Target, bacterial elongation factor P: MIDVNKLKVGVTFTEEGQPFRVMKYDFTKMGRGNATIKVKAKNLFNGTIVTKGFISGNMVEDILLDKKHLQYLYKDDEKGYFMDPVSFDQFEIPLKVLGDDVSYLVEGEKAWVLFWDEKILGVEVPSSVIMKITESDPGARGNTVSNVLKPAKTASGLTVMVPLFINPGDSIKINTETGEYTGRAN

Starting design, a 66-residue minibinder: QSLEEMSDAELQAAFLEAFARRKMYRAEQLQLGPEDRARDRELDEQIEANLQLQRDIFPILGRNAQ

Here is the predicted structure of the unmutated complex.
């Protein structure tokens, strides 16, 4: 149990059987009365953000999420397939649970998978990933200004806007929060 | 067919060896310059071959683990 005054950004808690992560915390004290706490919390089962109001001194049950570093091997139309390289435990994670984050996973690389109890909440993608371009139009032209961008695709089906000098076979760095090209990885 | 005859311990070792080889090849690949296209393609082939070995092992270990 945790005092609601401690529900700072990043804290995880449960309410009515639902896991939440604090996204925003606001504290208001009006005169001599009890302080009011307003929290925007992400429901970790469905991704919905809700606003919750509390009075200072209220208690909620804090929770601890578990993370496992699993090797992502492949996906099909329904699931991604992962293995713990230490225990050899296998995890088949529905694409609907992985969501759009699956496009930033590189087959053969490790990914952090989030658990609450034995339920899988999704993956935690790193802030930057290196991915190889599989498709793009030729862009090496004279007089081309370096800040002109073109679409390119990765093997995962992700489309990224890249400089014209990027060709199929090149590896690039991508900011996973914005989806933007941030540099060549060679 | 030979994978089906391997013990779980042998499959686990082969899986880890393929993982280690992929890591080694990927590290070399990241050190290549723009002129090393032929070596880059060769490393891609090795990386994919070892990943495919891991993919082939995966269902066999899963079946044995129940």
């Amino acid at each position: 149990m945790i005092d609601v005054n401690k529900l700072k950004v990043g804290v995880t808690f449960t309410e009515e059987g639902q896991p939440f992560r604090v996204m925003k915390y606001d504290f208001t004290k009006m005169g001599r009365g009890n302080a009011t706490i307003k929290v925007k919390a992400k429901n970790l089962f469905n991704g919905t953000i809700v606003t919750k109001g509390f009075i200072s001194g209220n208690m909620v049950e804090d929770i601890l999420l578990d993370k496992k570093h699993l090797q992502y091997l492949y996906k099909d139309d329904e699931k991604g397939y992962f293995m713990d390289p230490v225990s050899f435990d296998q995890f088949e994670i529905p694409l609907k649970v992985l969501g759009d984050d699956v496009s930033y996973l590189v087959e053969g690389e490790k990914a952090w998978v989030l658990f609450w109890d034995e339920k899988i909440l999704g993956v935690e993608v790193p802030s930057s990933v290196i991915m190889k371009i599989t498709e793009s139009d030729p862009g090496a032209r004279g007089n081309t200004v370096s800040n002109v961008l073109k679409p390119a695709k990765t093997a995962s089906g992700l489309t990224v806007m890249v400089p014209l000098f990027i060709n199929p076979g090149d590896s690039i760095k991508i900011n996973t929060e914005t989806g933007e090209y941030t540099g060549r990885a060679n | 067919q030979s994978l089906e005859e391997m013990s779980d311990a042998e499959l686990q070792a082969a899986f880890l060896e393929a993982f280690a080889r992929r890591k080694m090849y990927r590290a070399e690949q990241l050190q290549l310059g723009p002129e090393d296209r032929a070596r880059d393609r060769e490393l891609d082939e090795q990386i994919e071959a070892n990943l495919q070995l891991q993919r082939d092992i995966f269902p066999i270990l899963g079946r044995n683990a129940q």

The site lay mostly on the target's β-strands. Binder Phe15, Phe58 and Leu61 covered a hydrophobic patch formed by target Leu73, Tyr81, Met83 and Phe88, while other residues on the binder's two helices reached target Gln71, Glu107 and Lys132. All structures and binding effects here were computed rather than measured, and could be mistaken.

## Variant 1: Gly62→Ser

Binder Gly62, on helix 2, only grazed target Gln90. The serine variant was predicted to bind less strongly than the starting design. Ser62 formed a backbone hydrogen bond to Gln90, so the contacts did not explain the decline.

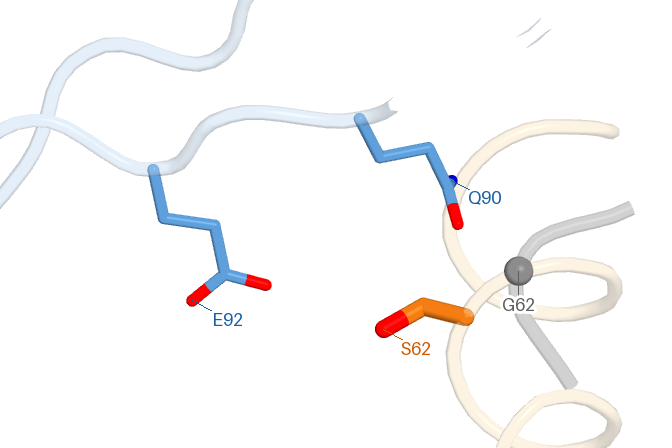
Gly62→Ser near target Gln90 and Glu92, with the old side chain gray, the new one orange and target residues blue. Here and below, any dashes link polar atoms that lie close in one sampled model; the text counts only contacts that most of the models share.

## Variant 2: Arg37→Lys/Leu51→Arg

Binder Arg37 sat near the like-charged target Arg184, and Leu51 rested against target Glu107 and Gly108. With both mutations in place, predicted binding was far worse. No reliable pose emerged. Lysine kept the positive charge, and arginine may have fitted poorly in leucine's place, but neither was tested alone.

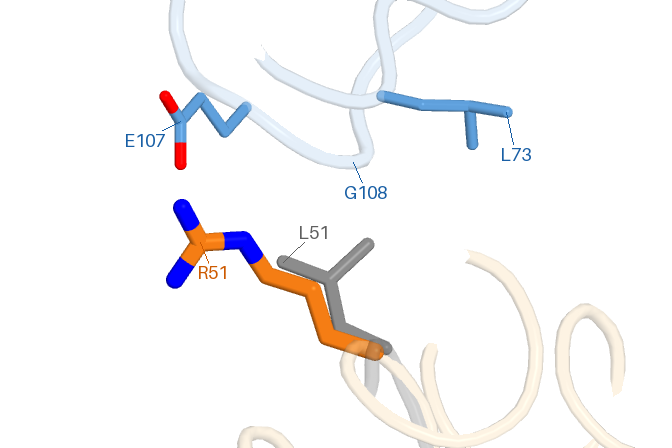
Leu51→Arg, overlaid on the earlier pose, with target Leu73, Glu107 and Gly108.

## Variant 3: Phe19→Trp/Gly62→Arg

Binder Phe19, on helix 1, lay against target Gln71 and Lys110, while Gly62 skimmed Gln90. The change hurt modelled binding badly, leaving no trustworthy pose. Both mutations added bulk, and either could have crowded the interface.

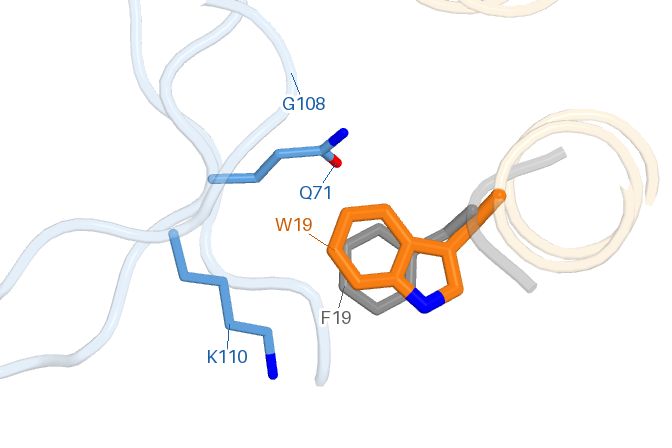
Phe19→Trp with target Gln71, Gly108 and Lys110.

## Variant 4: Gln29→Glu/Asp44→Ser

Binder Gln29, on helix 1, had no lasting target contact, and Asp44, on helix 2, formed a salt bridge with target Lys132. The pair was expected to raise affinity and became the running best.

Glu29 took over the salt bridge, Ser44 hydrogen-bonded to the same lysine, and binder Arg22 gained a hydrogen bond to the target's Glu107 backbone. Moving the carboxylate to helix 1 may have let both helices hold Lys132, though the mutations' separate contributions were unknown.

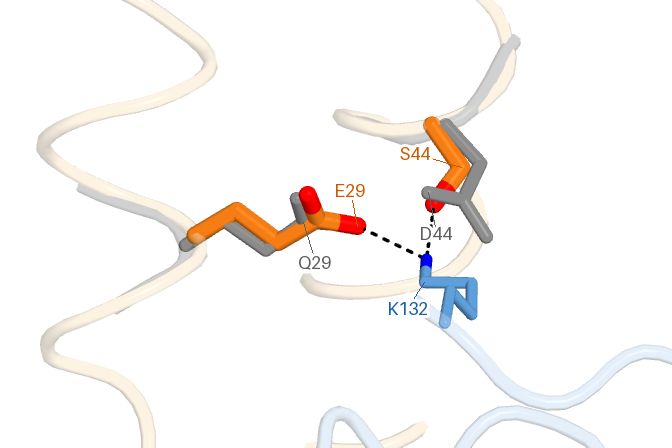
Gln29→Glu/Asp44→Ser around target Lys132.

## Variant 5: Asp8→Asn/Asp40→Asn

Binder Asp8 made no consistent target contact, while Asp40 was also salt-bridged to target Lys132. This variant was predicted to bind more strongly than the running best and replaced it.

Neither asparagine held a steady contact. Binder Arg26 gained a hydrogen bond to target Ser171 and Leu61 regained contact with Met83, while Phe15 left Pro85. With Glu29 already pairing with the lysine, another nearby acid may have been unnecessary, but the gain could not be assigned to either mutation.

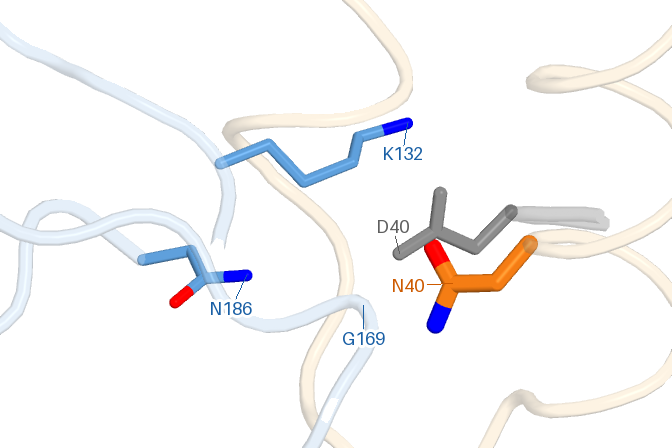
Asp40→Asn with target Lys132, Gly169 and Asn186.

## Variant 6: Gly62→Arg

Binder Gly62 still just brushed target Gln90. With arginine as the only mutation, computed binding was far worse.

Arg62 leaned on Gln90 and formed a salt bridge with target Glu92. However, binder Leu16 lost its packing on target Pro85 and Phe88, and Phe58 lost its backbone hydrogen bond to Gln90, although Phe15 and Phe19 reached Pro85. Together with the serine result, this suggested that a side chain here disturbed how the binder sat.

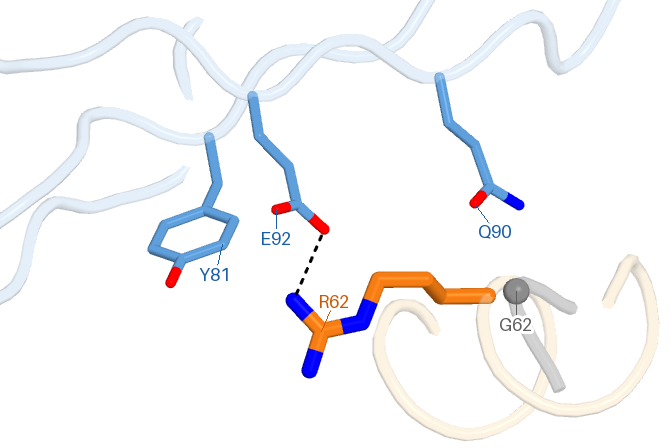
Gly62→Arg with target Tyr81, Gln90 and Glu92.

## Variant 7: Ile60→Thr

Binder Ile60, on helix 2, had no regular contact with the target. The change hurt predicted binding. Thr60 made no steady contact either, so the interface offered no explanation. A smaller, more polar residue may have supported the binder's fold less well.

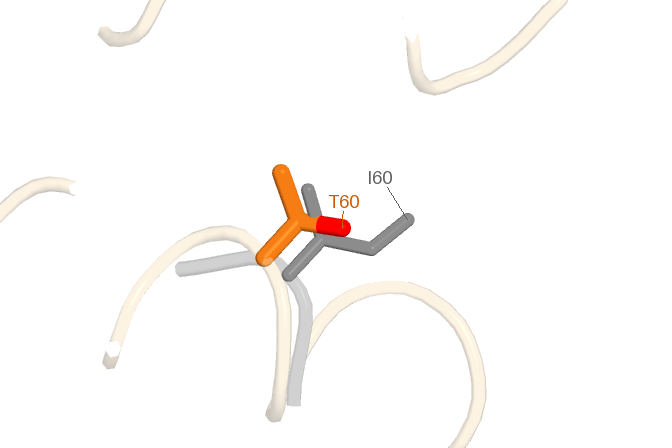
Ile60→Thr, with no target residue close enough to draw.

## Variant 8: Arg22→Ile/Glu29→Gln

Binder Arg22 hydrogen-bonded to the target's Glu107 backbone and lay against Gly108, while Glu29 paired with Lys132. The mutations were expected to leave affinity about the same, and were not kept.

Ile22 had no stable contact, and Gln29 only brushed target Lys132 and Asn186. Binder Arg26 switched from Ser171 to the Glu107 backbone, Phe15 reached Gln71, and Asn40 bonded to the Gly169 backbone. Binder Leu51 lost Gly108, and Arg55 lost its bond to the Leu73 backbone. Gains and losses may have cancelled.

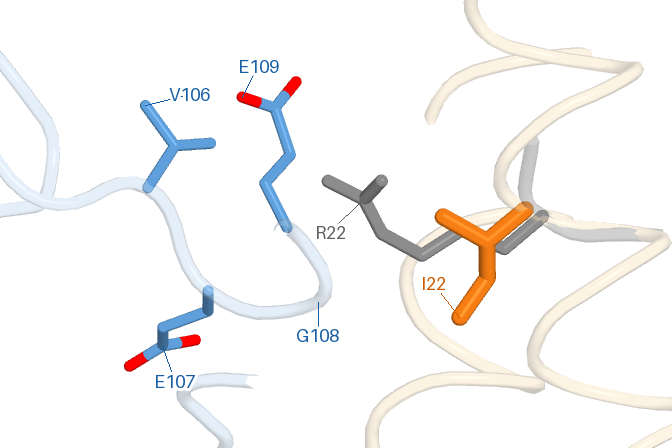
Arg22→Ile with target Val106, Glu107, Gly108 and Glu109.

## Variant 9: Phe15→Arg/Leu16→Phe

Binder Phe15 covered target Leu73, Met83 and Phe88, and Leu16 sat against Pro85 and Phe88. The variant was predicted to bind far less strongly than the running best, and no dependable pose was found. Burying a charge on this hydrophobic patch was a plausible cause, though the larger ring at 16 could also have interfered.

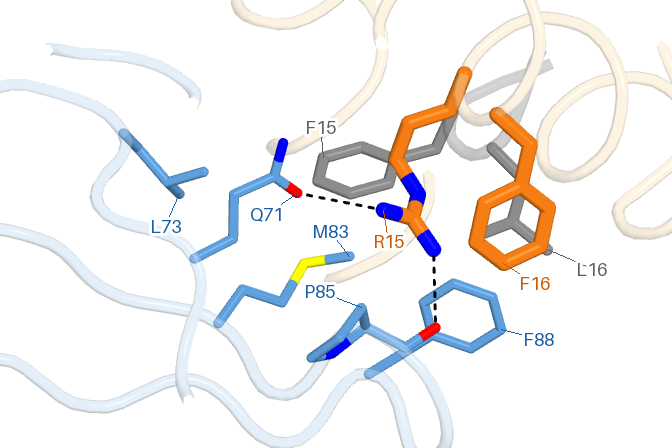
Phe15→Arg/Leu16→Phe with target Gln71, Leu73, Met83, Pro85 and Phe88.

## Variant 10: Arg22→Leu

Binder Arg22 still contacted the target's Glu107 backbone and Gly108. With leucine in place, modelled binding was better, and this became the running best.

Leu22 touched target Gln71 and Gly108 only lightly. Much of the rearrangement in variant 8 recurred: Arg26 moved to the Glu107 backbone, Phe15 reached Gln71, and Leu51 and Arg55 lost the same contacts. This time Glu29 kept its salt bridge and also packed against Lys132. Arg26 apparently could stand in for Arg22. The advantage over variant 8 could have come from the retained glutamate, leucine's shape, or both.

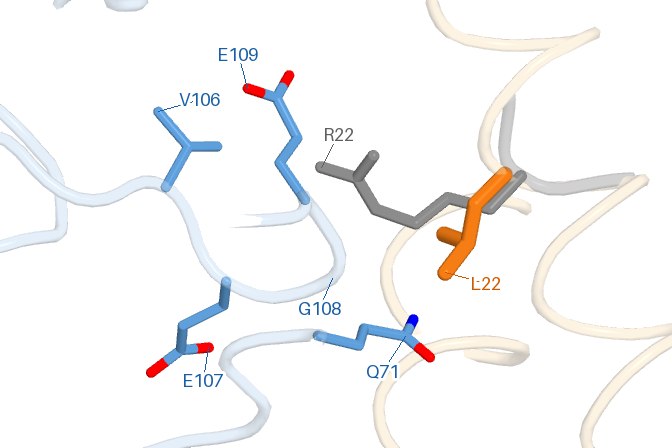
Arg22→Leu with target Gln71, Val106, Glu107, Gly108 and Glu109.

## Variant 11: Phe15→Tyr

Binder Phe15 now contacted target Gln71, Leu73, Met83 and Phe88. The change was neutral for predicted binding and was not adopted. Tyr15 kept that packing and added a hydrogen bond to Gln71, which perhaps only repaid the cost of taking its hydroxyl out of water.

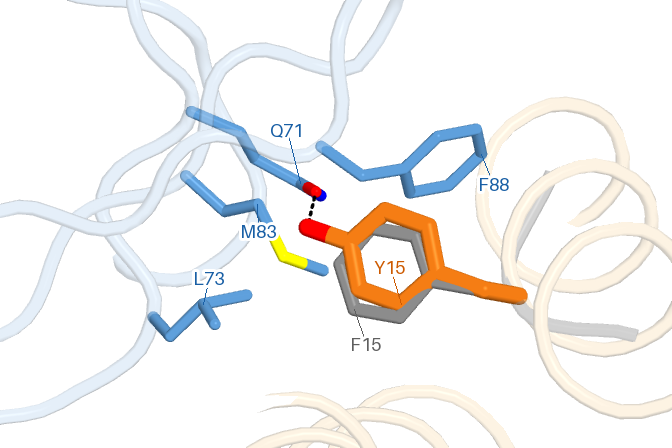
Phe15→Tyr with target Gln71, Leu73, Met83 and Phe88.

## Variant 12: Gln12→Ala/Leu16→Met

Binder Gln12 and Leu16 both rested on target Phe88, and Leu16 also met Pro85. The pair was expected to lower affinity sharply.

Ala12 and Met16 kept the same partners, although binder Gln54 lost its packing on target Leu73. That hardly explained so large a drop. Short alanine and flexible methionine may have fitted less snugly.

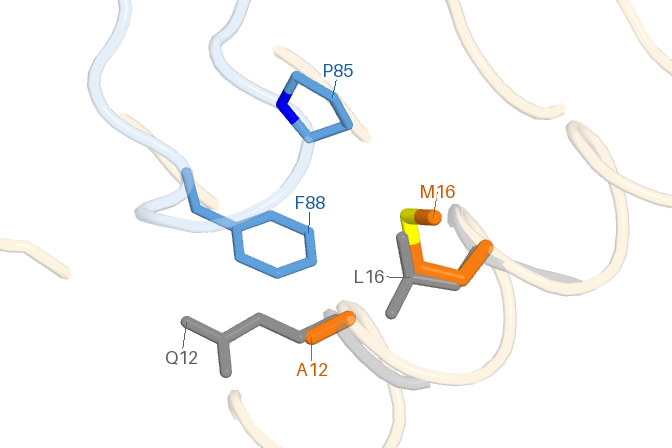
Gln12→Ala/Leu16→Met with target Pro85 and Phe88.

## Variant 13: Phe15→Tyr/Asp56→Ser

Binder Phe15 lay on the hydrophobic patch and Gln71, whereas Asp56, on helix 2, had no persistent target contact. The variant was predicted to bind about as strongly as the running best, which stayed in place. Tyr15 behaved as before and Ser56 gained no partner, suggesting that the charge at 56 mattered little.

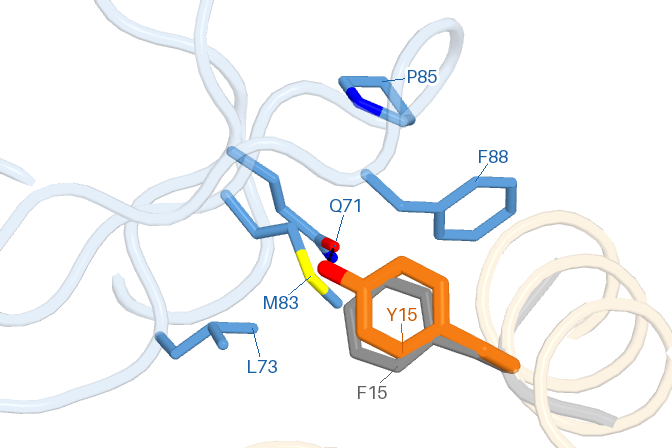
Phe15→Tyr with target Gln71, Leu73, Met83, Pro85 and Phe88.

## Variant 14: Gln12→Asn/Pro34→Ala

Binder Gln12 leaned on target Phe88, and Pro34, in the loop between the helices, grazed Arg184. With these mutations, computed binding was worse.

Asn12 still met Phe88, Ala34 brushed target Asp170, and binder Leu30 reached Ala185. Binder Asn40 lost a hydrogen bond to Lys132 that it had in the running best. A looser loop or the shorter side chain at 12 could have been responsible.

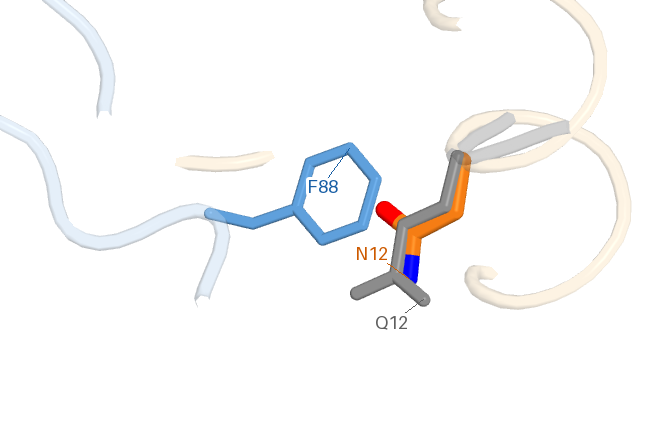
Gln12→Asn beside target Phe88.

## Variant 15: Arg26→Tyr/Phe58→Glu

Binder Arg26 bonded to the target's Glu107 backbone. Phe58 nestled among target Leu73, Tyr81, Met83 and Gln90, with a backbone hydrogen bond to Gln90. The change hurt predicted binding severely, and no credible pose remained. A carboxylate was probably a poor substitute for a ring in such hydrophobic surroundings, though losing Arg26 may also have counted.

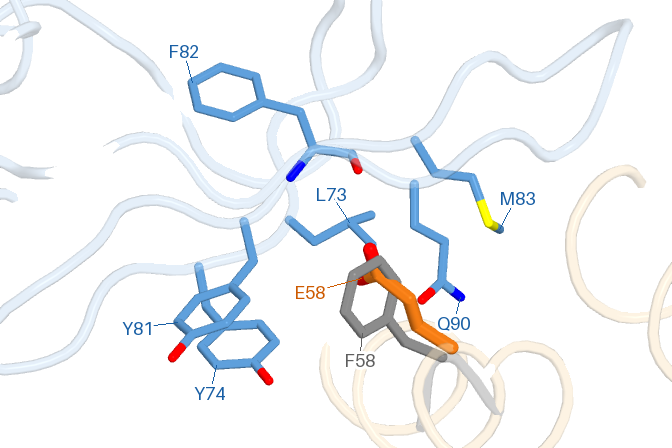
Phe58→Glu, overlaid on the earlier pose, with target Leu73, Tyr74, Tyr81, Phe82, Met83 and Gln90.

## Variant 16: Gln12→Phe/Leu16→Glu

Binder Gln12 and Leu16 sat against target Phe88, with Leu16 also on Pro85. These mutations were expected to lower affinity greatly.

Phe12 contacted Phe88, but Glu16 scarcely reached Pro85 or Phe88, and binder Phe15 lost Phe88. The charge may have been unwelcome on this nonpolar surface, or the new ring may have displaced Phe15.

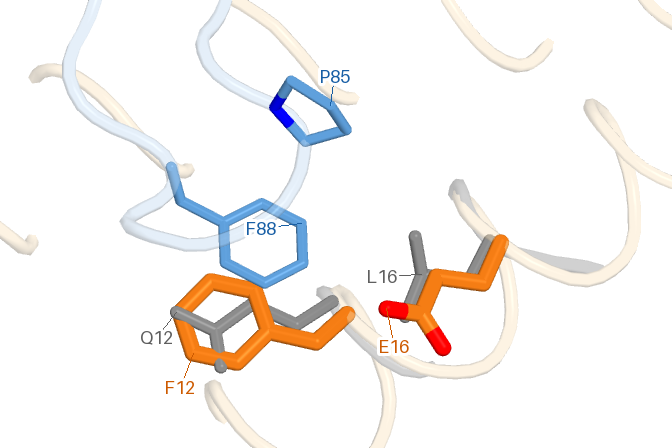
Gln12→Phe/Leu16→Glu with target Pro85 and Phe88.

## The final design and what the target wants

Variant 10 was the overall best, carrying Asp8→Asn/Arg22→Leu/Gln29→Glu/Asp40→Asn/Asp44→Ser. It was predicted to bind far better than the start, with a confidently modelled interface.

Final sequence: QSLEEMSNAELQAAFLEAFARLKMYRAEELQLGPEDRARNRELSEQIEANLQLQRDIFPILGRNAQ

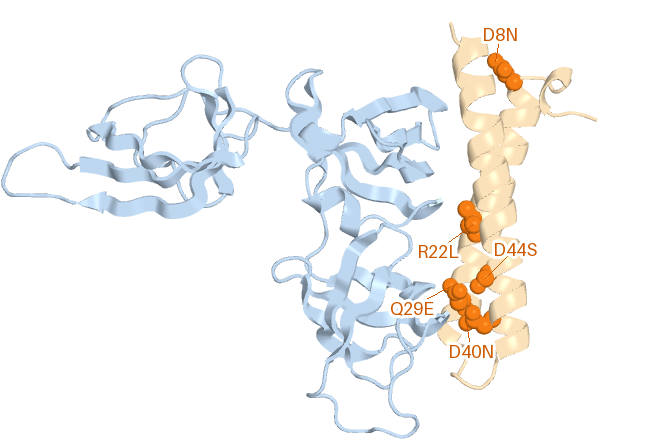
The final complex, with the target pale blue, the binder pale orange and side chains that differ from the start as orange spheres.

The predictions favored hydrophobic cover for target Leu73, Tyr81, Met83, Pro85 and Phe88: aromatic rings at binder positions 15 (Phe or Tyr) and 58, with leucines at 16 and 61. Binder Gln12 and Phe19 bordered this patch. Every variant replacing Gln12 or Leu16 fared worse, though always with a second mutation present.

Around target Lys132, they favored one acid, binder Glu29, supported by neutral hydrogen-bonding Asn40 and Ser44. Target Glu107 was held by binder Arg26 at its backbone, Arg55 through a salt bridge and Leu51 through packing, with leucine preferred to arginine at nearby position 22. Binder Gln54 hydrogen-bonded to target Gln71.

The predictions argued against charges on the hydrophobic patch, serine or arginine in place of binder Gly62, and threonine in place of Ile60. An added hydrogen bond or salt bridge did not by itself improve predicted binding, so preserving the existing packing looked the safer priority.